Tuning a minibinder against ribosomal protein bL9

The target is the bacterial large ribosomal subunit protein bL9.

Target sequence: MEIILLDKIDNLGNVGDVVTVKPGYARNYLFPKGLAVRSSKRNIAFVEEKRKNIELKIAKEEQASQAIFDSLKNVEILMEVEVGENDKLFGSVTTMDLQKALNEQNIEIEKQDILLDNPIKSLGVYDIPIKVTSSLKQNIKVNVVKK

Starting binder: SDEDEEEEESDERLILRALLRIARQMKRNNKKLKEKVESLKKNGGPSDKEDYEELARMLDRSSRHIDIMMRILKQ

Computed backbone of the complex, before any changes:
């Protein structure tokens, strides 16, 4: 009887190995303990379906992340603000303001992914990191200028 | 044929449980590796810092892939 191992068994094989065993050993020991399944066409196809679905989902997620990373490359945002005395902003530029400006350029980014430590309170040029994934960030340039 | 269908459903459940067990073990091993990399970053010299940061990014990417695997296997 051909079976697929679901666990490592000494002197028999490792997880995923297709091995031939005596039918009594499979039926009375391996199957009841959940250590193996039959090497049927249906069981092989089920494992292959899960493998393929996982690979496709990973590839899709990686492609989507790369597309966002590339769309943020060389992005510049011009923020025209009102200033008070000594060119200090009356308020500040927040992640909400940056999100709105990005939306105007057809770039959808969540506020929590705009990595702004403190709201911007002065004129100038700022490099602001955007989180695409836990392992992937792209900087955008924010130019805060006087109306 | 009913017995064959019940046996095949049981087999699918056993396969999913085994695959999930493996994915959870991969997640635990990945976490341990990440902790060791973070320790090495703290104790390493400046010239090694960029290498350890690259390893940390690779482990974060691997962690995301393992999470995707676990979501599909839990369906």
């Amino acid at each position: 009887m051909e079976i697929i191992l679901l666990d490592k068994i000494d002197n028999l094989g490792n997880v995923g190995d297709v091995v031939t065993v005596k039918p009594g050993y499979a039926r009375n020991y391996l199957f009841p303990k959940g250590l193996a399944v039959r090497s049927s066409k249906r069981n092989i196809a089920f494992v292959e379906e899960k493998r393929k679905n996982i690979e496709l989902k990973i590839a899709k997620e990686e492609q989507a992340s790369q597309a966002i990373f590339d769309s943020l490359k060389n992005v510049e945002i011009l923020m025209e603000v009102e200033v008070g005395e000594n060119d200090k902003l009356f308020g500040s530029v927040t992640t909400m303001d940056l999100q709105k400006a990005l939306n105007e350029q057809n770039i959808e980014i969540e506020k929590q992914d705009i990595l702004l430590d403190n709201p911007i309170k002065s004129l100038g040029v700022y490099d602001i990191p955007i989180k695409v994934t836990s392992s992937l960030k792209q900087n955008i340039k924010v130019n805060v200028v006087k109306k | 044929s009913d017995e064959d269908e019940e046996e095949e459903e049981s087999d699918e459940r056993l396969i999913l449980r085994a695959l999930l067990r493996i994915a959870r073990q991969m997640k635990r091993n990945n976490k341990k590796l990440k902790e060791k990399v973070e320790s090495l970053k703290k104790n390493g010299g400046p010239s090694d810092k960029e290498d350890y940061e690259e390893l940390a990014r690779m482990l974060d990417r691997s962690s995301r892939h393992i999470d995707i695997m676990m979501r599909i296997l839990k369906q």

All structures and binding outcomes here are computed predictions, and none has been measured.

We begin with E12D+R61W. If this pair goes in, the reference, meaning our best design so far, is predicted to remain by far the better binder. On the binder's first helix, E12 forms a salt bridge with target R42 and rests against F46. On its second, R61 pairs with target E62. Aspartate shortens one reach and tryptophan removes the other charge, but with no reliable pose we cannot separate their effects.

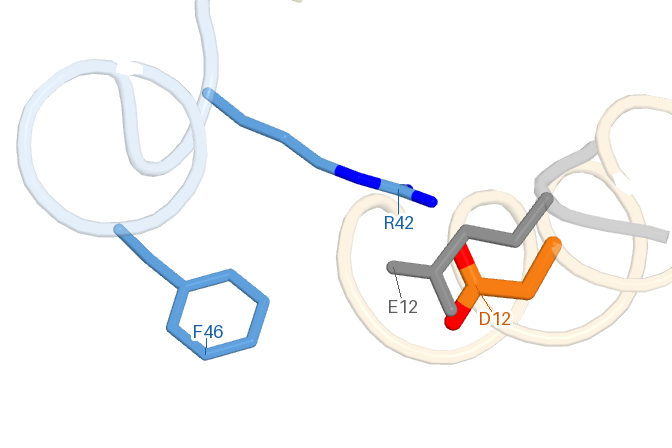
E12D beside target R42 and F46, with the old side chain gray, the new one orange and target residues blue. Throughout, dashed lines are the polar contacts of just the one model drawn; the text goes by what most predictions agree on, which may be fewer bonds.

With R64Q+M69F+I72V, all on the second helix, predicted binding moves downward. Q64 gives up a salt bridge to target E62 for hydrogen bonds to T133, S134 and S135. F69 still touches target I54, and V72 keeps N53, I54 and K57. The lost charge or the bulky ring could be responsible.

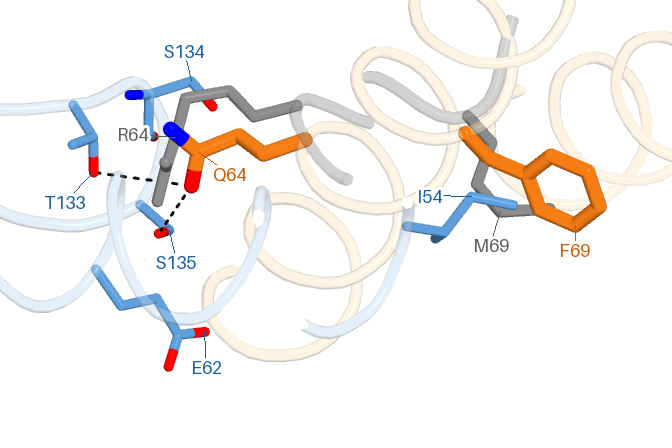
R64Q and M69F with target I54, E62, T133, S134 and S135.

Introducing E12W+R21K sharply lowers predicted affinity, and the model finds no convincing pose. Tryptophan cannot replace the salt bridge to target R42, while lysine may not reproduce the hydrogen bond from binder R21 to the backbone of target L6.

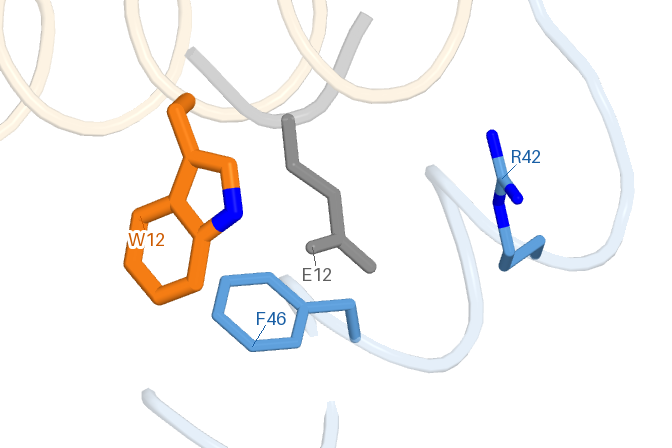
E12W beside target R42 and F46.

If we make A18I+R21T, the reference is expected to bind far better. Binder A18 sits against target L6, where a larger, branched side chain may not fit, and threonine lacks the reach of R21. Without a dependable pose, crowding remains a guess.

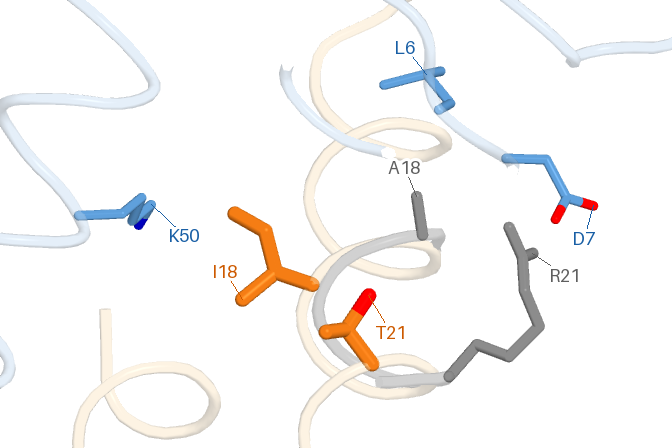
A18I and R21T laid onto the reference pose, near target L6, D7 and K50.

After I15T+R61N+H65G, modelled binding drops steeply, with no settled pose. Binder I15 lies among target V37, N43, F46 and V47, a mostly greasy patch that should suit threonine less. R61 and H65 both engage target E62, and H65 also touches I58. Both helices therefore give up side chains that hold the target.

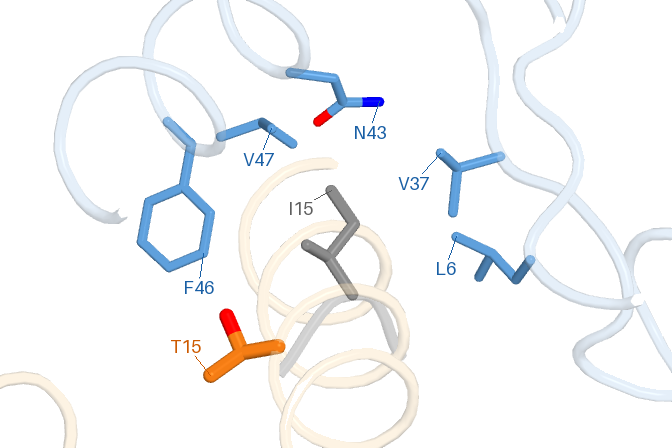
I15T laid onto the reference pose, among target L6, V37, N43, F46 and V47.

Introducing E8D+E12Q leaves predicted affinity about the same. D8 keeps the salt bridge to target R42 and adds a hydrogen bond to S40. Q12 loses its own bridge but still rests on target F46. The charge at binder position 12 thus seems dispensable here, and we keep the reference.

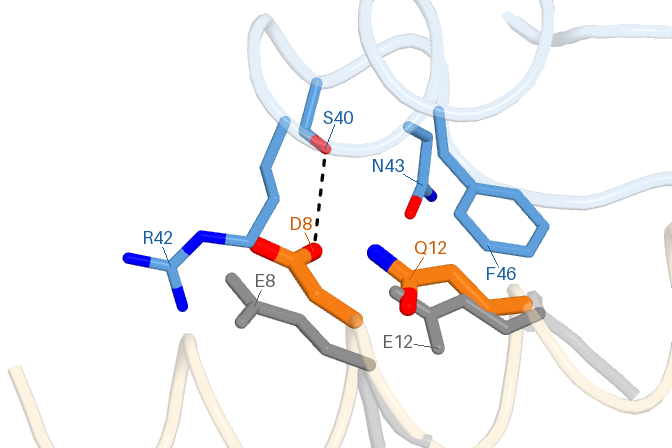
E8D and E12Q with target S40, R42, N43 and F46.

If I22R+H65R goes ahead, the reference is predicted to be outperformed. R65 still lies against target I58, and a salt bridge to E62 replaces the histidine's hydrogen bond. R22 keeps the contact with target V15. Meanwhile, binder R64 loses its bridge to E62, and binder I72 its contact with N53. Arginine plausibly suits position 65 by offering a hydrocarbon stem and a charged tip, though the two substitutions share the credit. This variant becomes the reference.

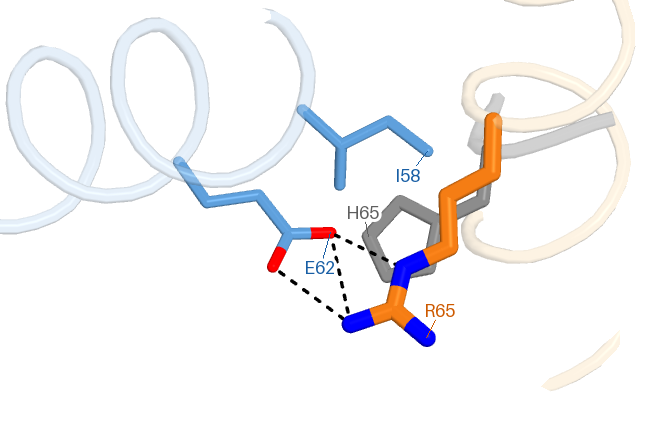
H65R beside target I58 and E62.

With D60L+R65M+L73M, computed binding falls a long way, and no trustworthy pose emerges. Methionine at 65 cannot form the bridge to target E62. L60 puts a greasy group by the polar target S134 and S135, and M73 replaces a leucine resting on I54. Any of these could contribute.

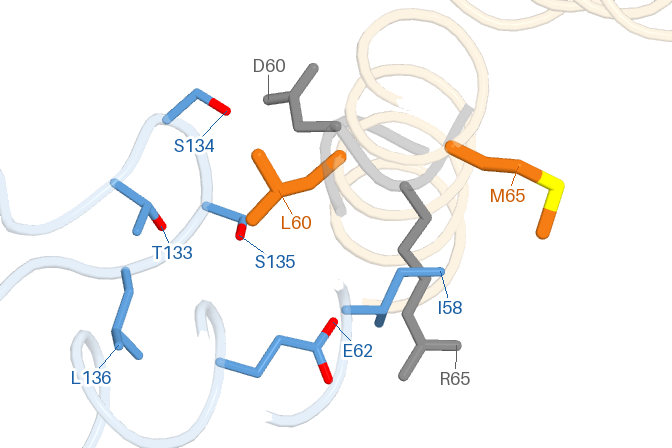
D60L and R65M laid onto the reference pose, near target I58, E62 and T133 through L136.

Introducing E12Q+R21E+R57L roughly preserves predicted affinity. Q12 stays on target F46, E21 loses the hydrogen bond to the L6 backbone, and L57 sits more firmly on S135. Binder L19 gains a hold on target V15, while binder D11 lets go of N43 and binder I15 of F46. So R21 is not essential, which casts suspicion on its partners in the earlier pairs. The reference stands.

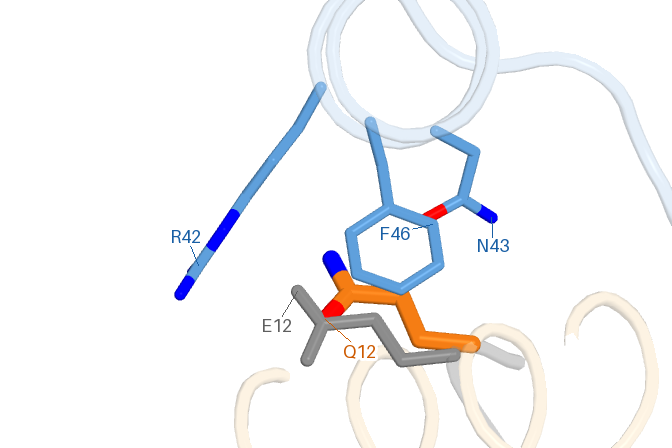
E12Q with target R42, N43 and F46.

If we make D4L+K49R, the reference is expected to be about matched. Neither binder position touches the target steadily, before or after. Binder I72 regains target N53, without evident benefit, and neither substitution is kept.

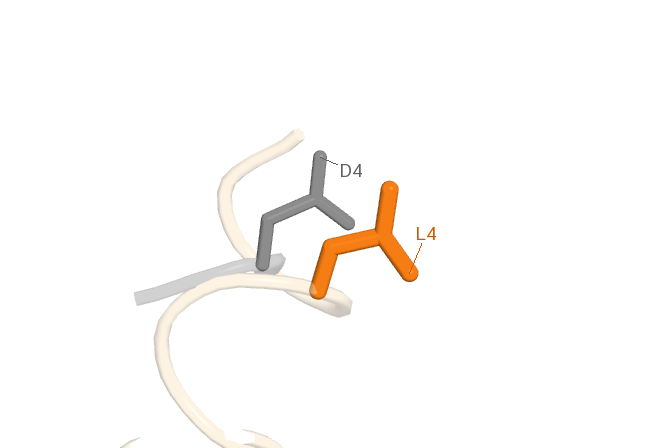
D4L, with no target residue close enough to draw.

After E6P+P46G, modelled binding moves neither up nor down to speak of. Proline and glycine can reshape a helix, but these binder positions make no lasting target contact and appear to tolerate them. The reference is unchanged.

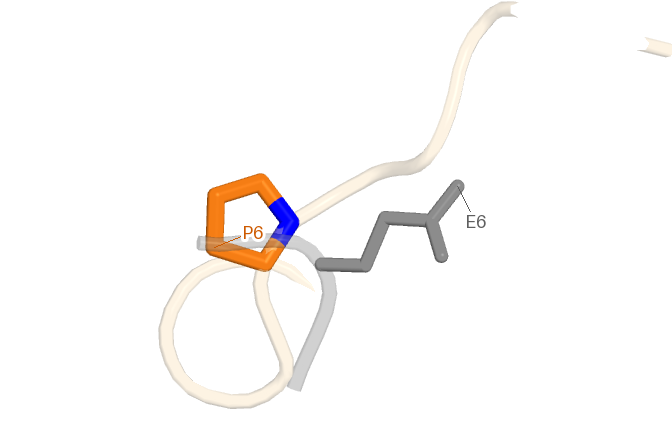
E6P, with no target residue within drawing range.

Introducing L19I+R61T greatly lowers predicted affinity. Binder L19 only grazes target V15, and isoleucine loses even that. T61 exchanges the salt bridge to target E62 for a hydrogen bond to S135. The lost charge pairing is a plausible cause, although both new residues also branch close to the backbone, which helices tend to dislike.

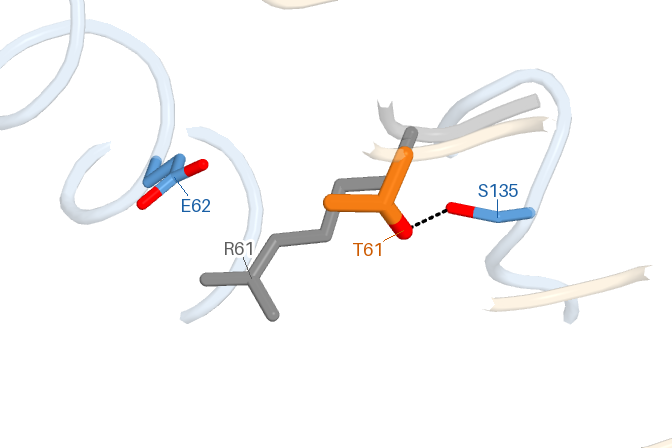
R61T with target E62 and S135.

If L16Y+L19Y+R22V goes in, the reference is predicted to stay far ahead. Y16 keeps target F46 and K50 and adds a hydrogen bond to K50. Y19 reaches target V15 and V47, and V22 still touches V15. These contacts do not explain the drop, and they remind us that touching more of the target need not mean fitting it better.

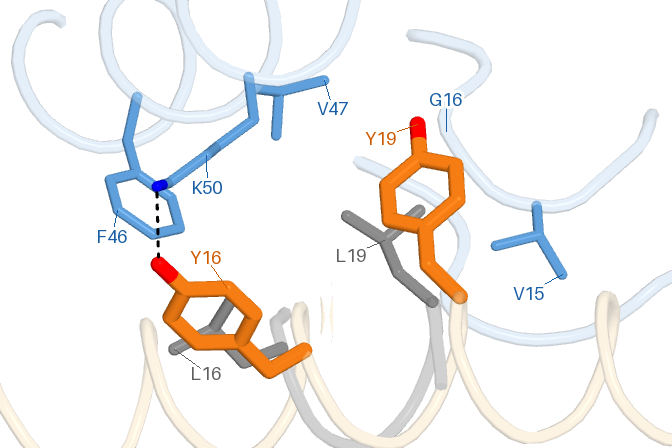
L16Y and L19Y among target V15, G16, F46, V47 and K50.

With E35R+R64E, computed binding stays about level. Binder position 35 is clear of the target either way. E64 leaves target T133 and hydrogen bonds to the backbone of S134 and S135, a polar loop that apparently accepts either charge. We keep the reference.

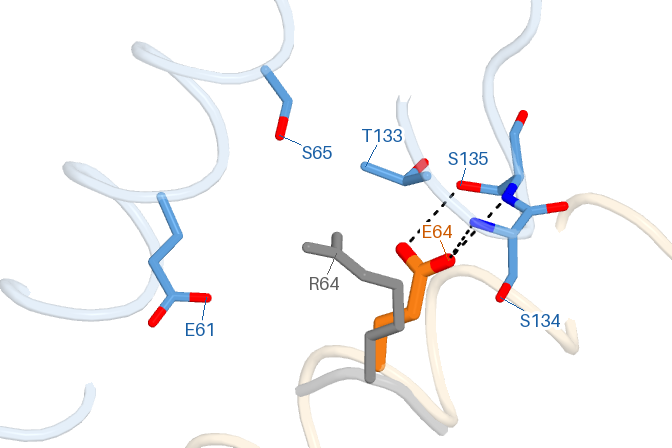
R64E near target E61, S65, T133, S134 and S135.

Introducing E12Q+R61K also holds predicted affinity about steady, so it is not carried forward. Q12 keeps target F46 and hydrogen bonds to N43, which binder D11 releases. Binder I15 trades target F46 for I4, and binder L19 settles on V15. K61 only brushes target E62 and S135. Among the replacements so far at 61, only lysine stays positive and only its variant holds up, so charge may matter more than a firm bridge.

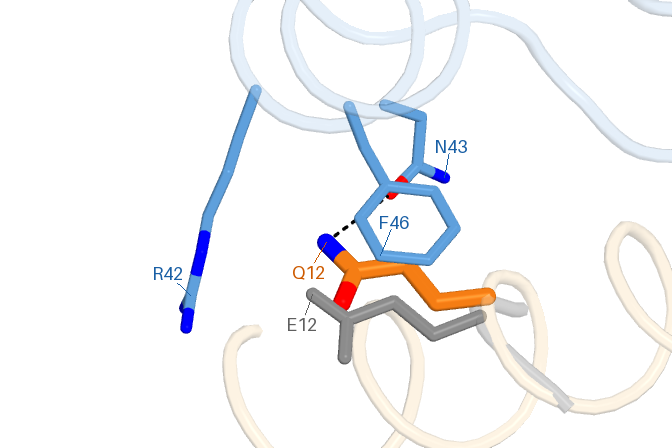
E12Q alongside target R42, N43 and F46.

If we make D11L+I15Y+R22Q, the reference is expected to be the better binder. The pose shifts. L11 leaves target V37 for F46 and V47, while Y15 abandons L6, V37, N43 and F46 and now touches V15, V47 and K50. Q22 stays on target V15. Binder E12 gains a bridge to target K50, but binder E8, L16 and R64 lose their packing against R42, F46 and T133, respectively. Tyrosine may simply be too large for the isoleucine's site.

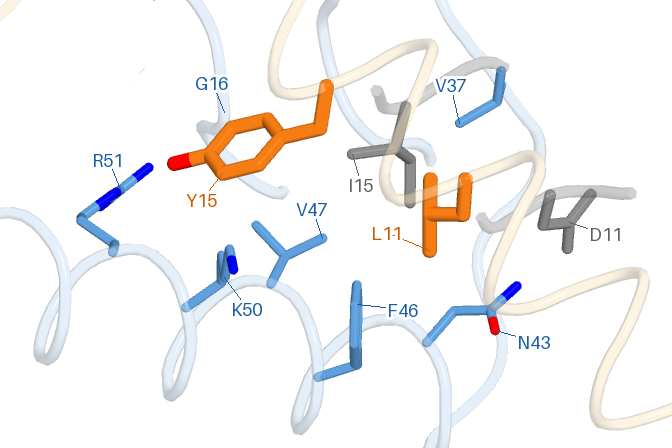
I15Y and D11L with target G16, V37, N43, F46, V47, K50 and R51.

After I15K+L19W+R65S, modelled binding moves far downward, leaving no credible pose. Lysine brings a charge to the greasy patch around target V37 and V47, and tryptophan adds bulk near V15. Serine is too short to stand in for R65 at target I58 and E62. We cannot tell which costs most.

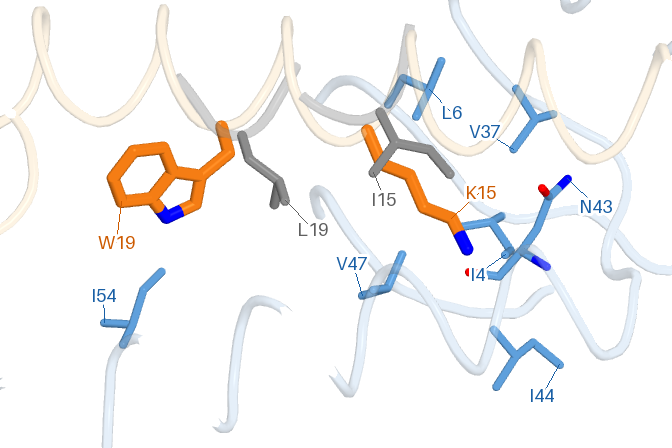
I15K and L19W laid onto the reference pose, near target I4, L6, V37, N43, I44, V47 and I54.

Introducing D11A+I68T+I72V raises predicted affinity. A11 gives up target N43 but stays on V37, perhaps helping by taking a charge away from a greasy surface. T68 keeps target K57, I58 and E61 and adds a hydrogen bond to E61, while V72 adds N53 to I54 and K57. Binder L19 settles on target V15, and binder R64 hydrogen bonds to S134 and S135. I72V also appeared in a variant predicted to bind worse, and nothing isolates its role. All three substitutions enter the new reference.

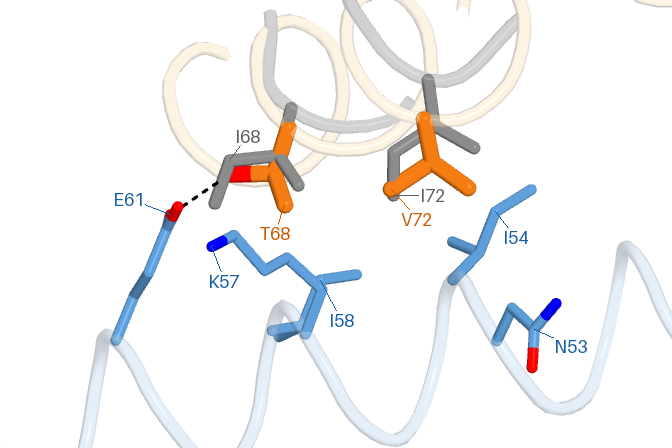
I68T and I72V with target N53, I54, K57, I58 and E61.

If D60Q+R64E+M69A goes ahead, the reference is predicted to be about matched. Q60 rests more fully on target S134 and S135, and E64 again bonds to their backbone. A69 still touches target I54, while binder T68 loses its packing against E61. Position 69 evidently tolerates a small residue, but the reference stays.

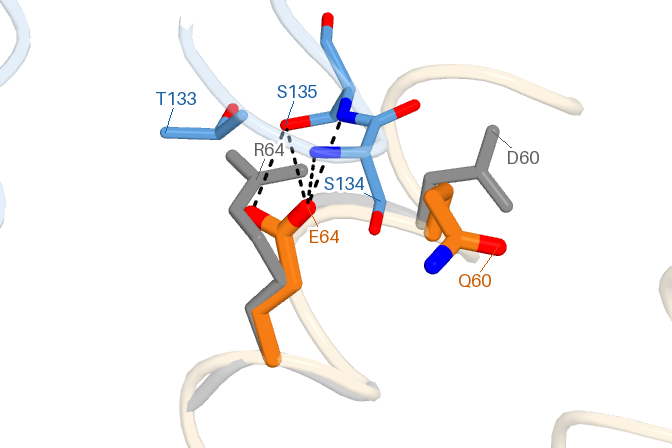
R64E and D60Q beside target T133, S134 and S135.

The best design overall carries D11A+I22R+H65R+I68T+I72V. It has a confidently modelled interface and is predicted to bind far better than the starting binder.

Final binder: SDEDEEEEESAERLILRALLRRARQMKRNNKKLKEKVESLKKNGGPSDKEDYEELARMLDRSSRRIDTMMRVLKQ

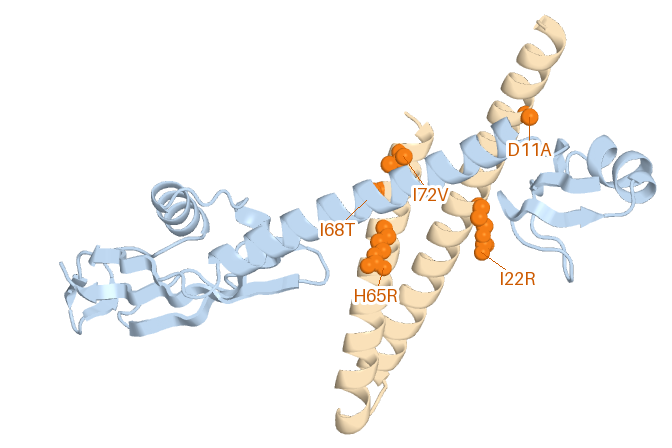
The final complex, with the target pale blue, the binder pale orange and side chains that differ from the start as orange spheres.

So what does this target want? Because the substitutions came in groups, the lessons are inferences. On the binder's first helix, the predictions favor modest hydrophobic side chains: A11, L14, I15 and A18 over the patch around target L6 and V37, L16 on F46 and K50, and L19 on V15. Arginine at 22 also fits beside V15. Near target R42, they accept either acid at binder position 8 and glutamate or glutamine at 12.

On the second helix, the predictions favor arginine at 65, spanning target I58 and E62, and a positive residue at 61. Binder T68 and R71 meet target E61, while M69, V72 and L73 cover target I54. Position 64 accepts either charge beside the target's serine loop.

The predictions argue against aromatic rings at binder positions 15 and 19, polar residues at 15, extra bulk at 18 and loss of the positive charge at 61 or 65. Every variant that replaces I15 or L19 is predicted to bind worse, while substitutions away from the interface make little predicted difference.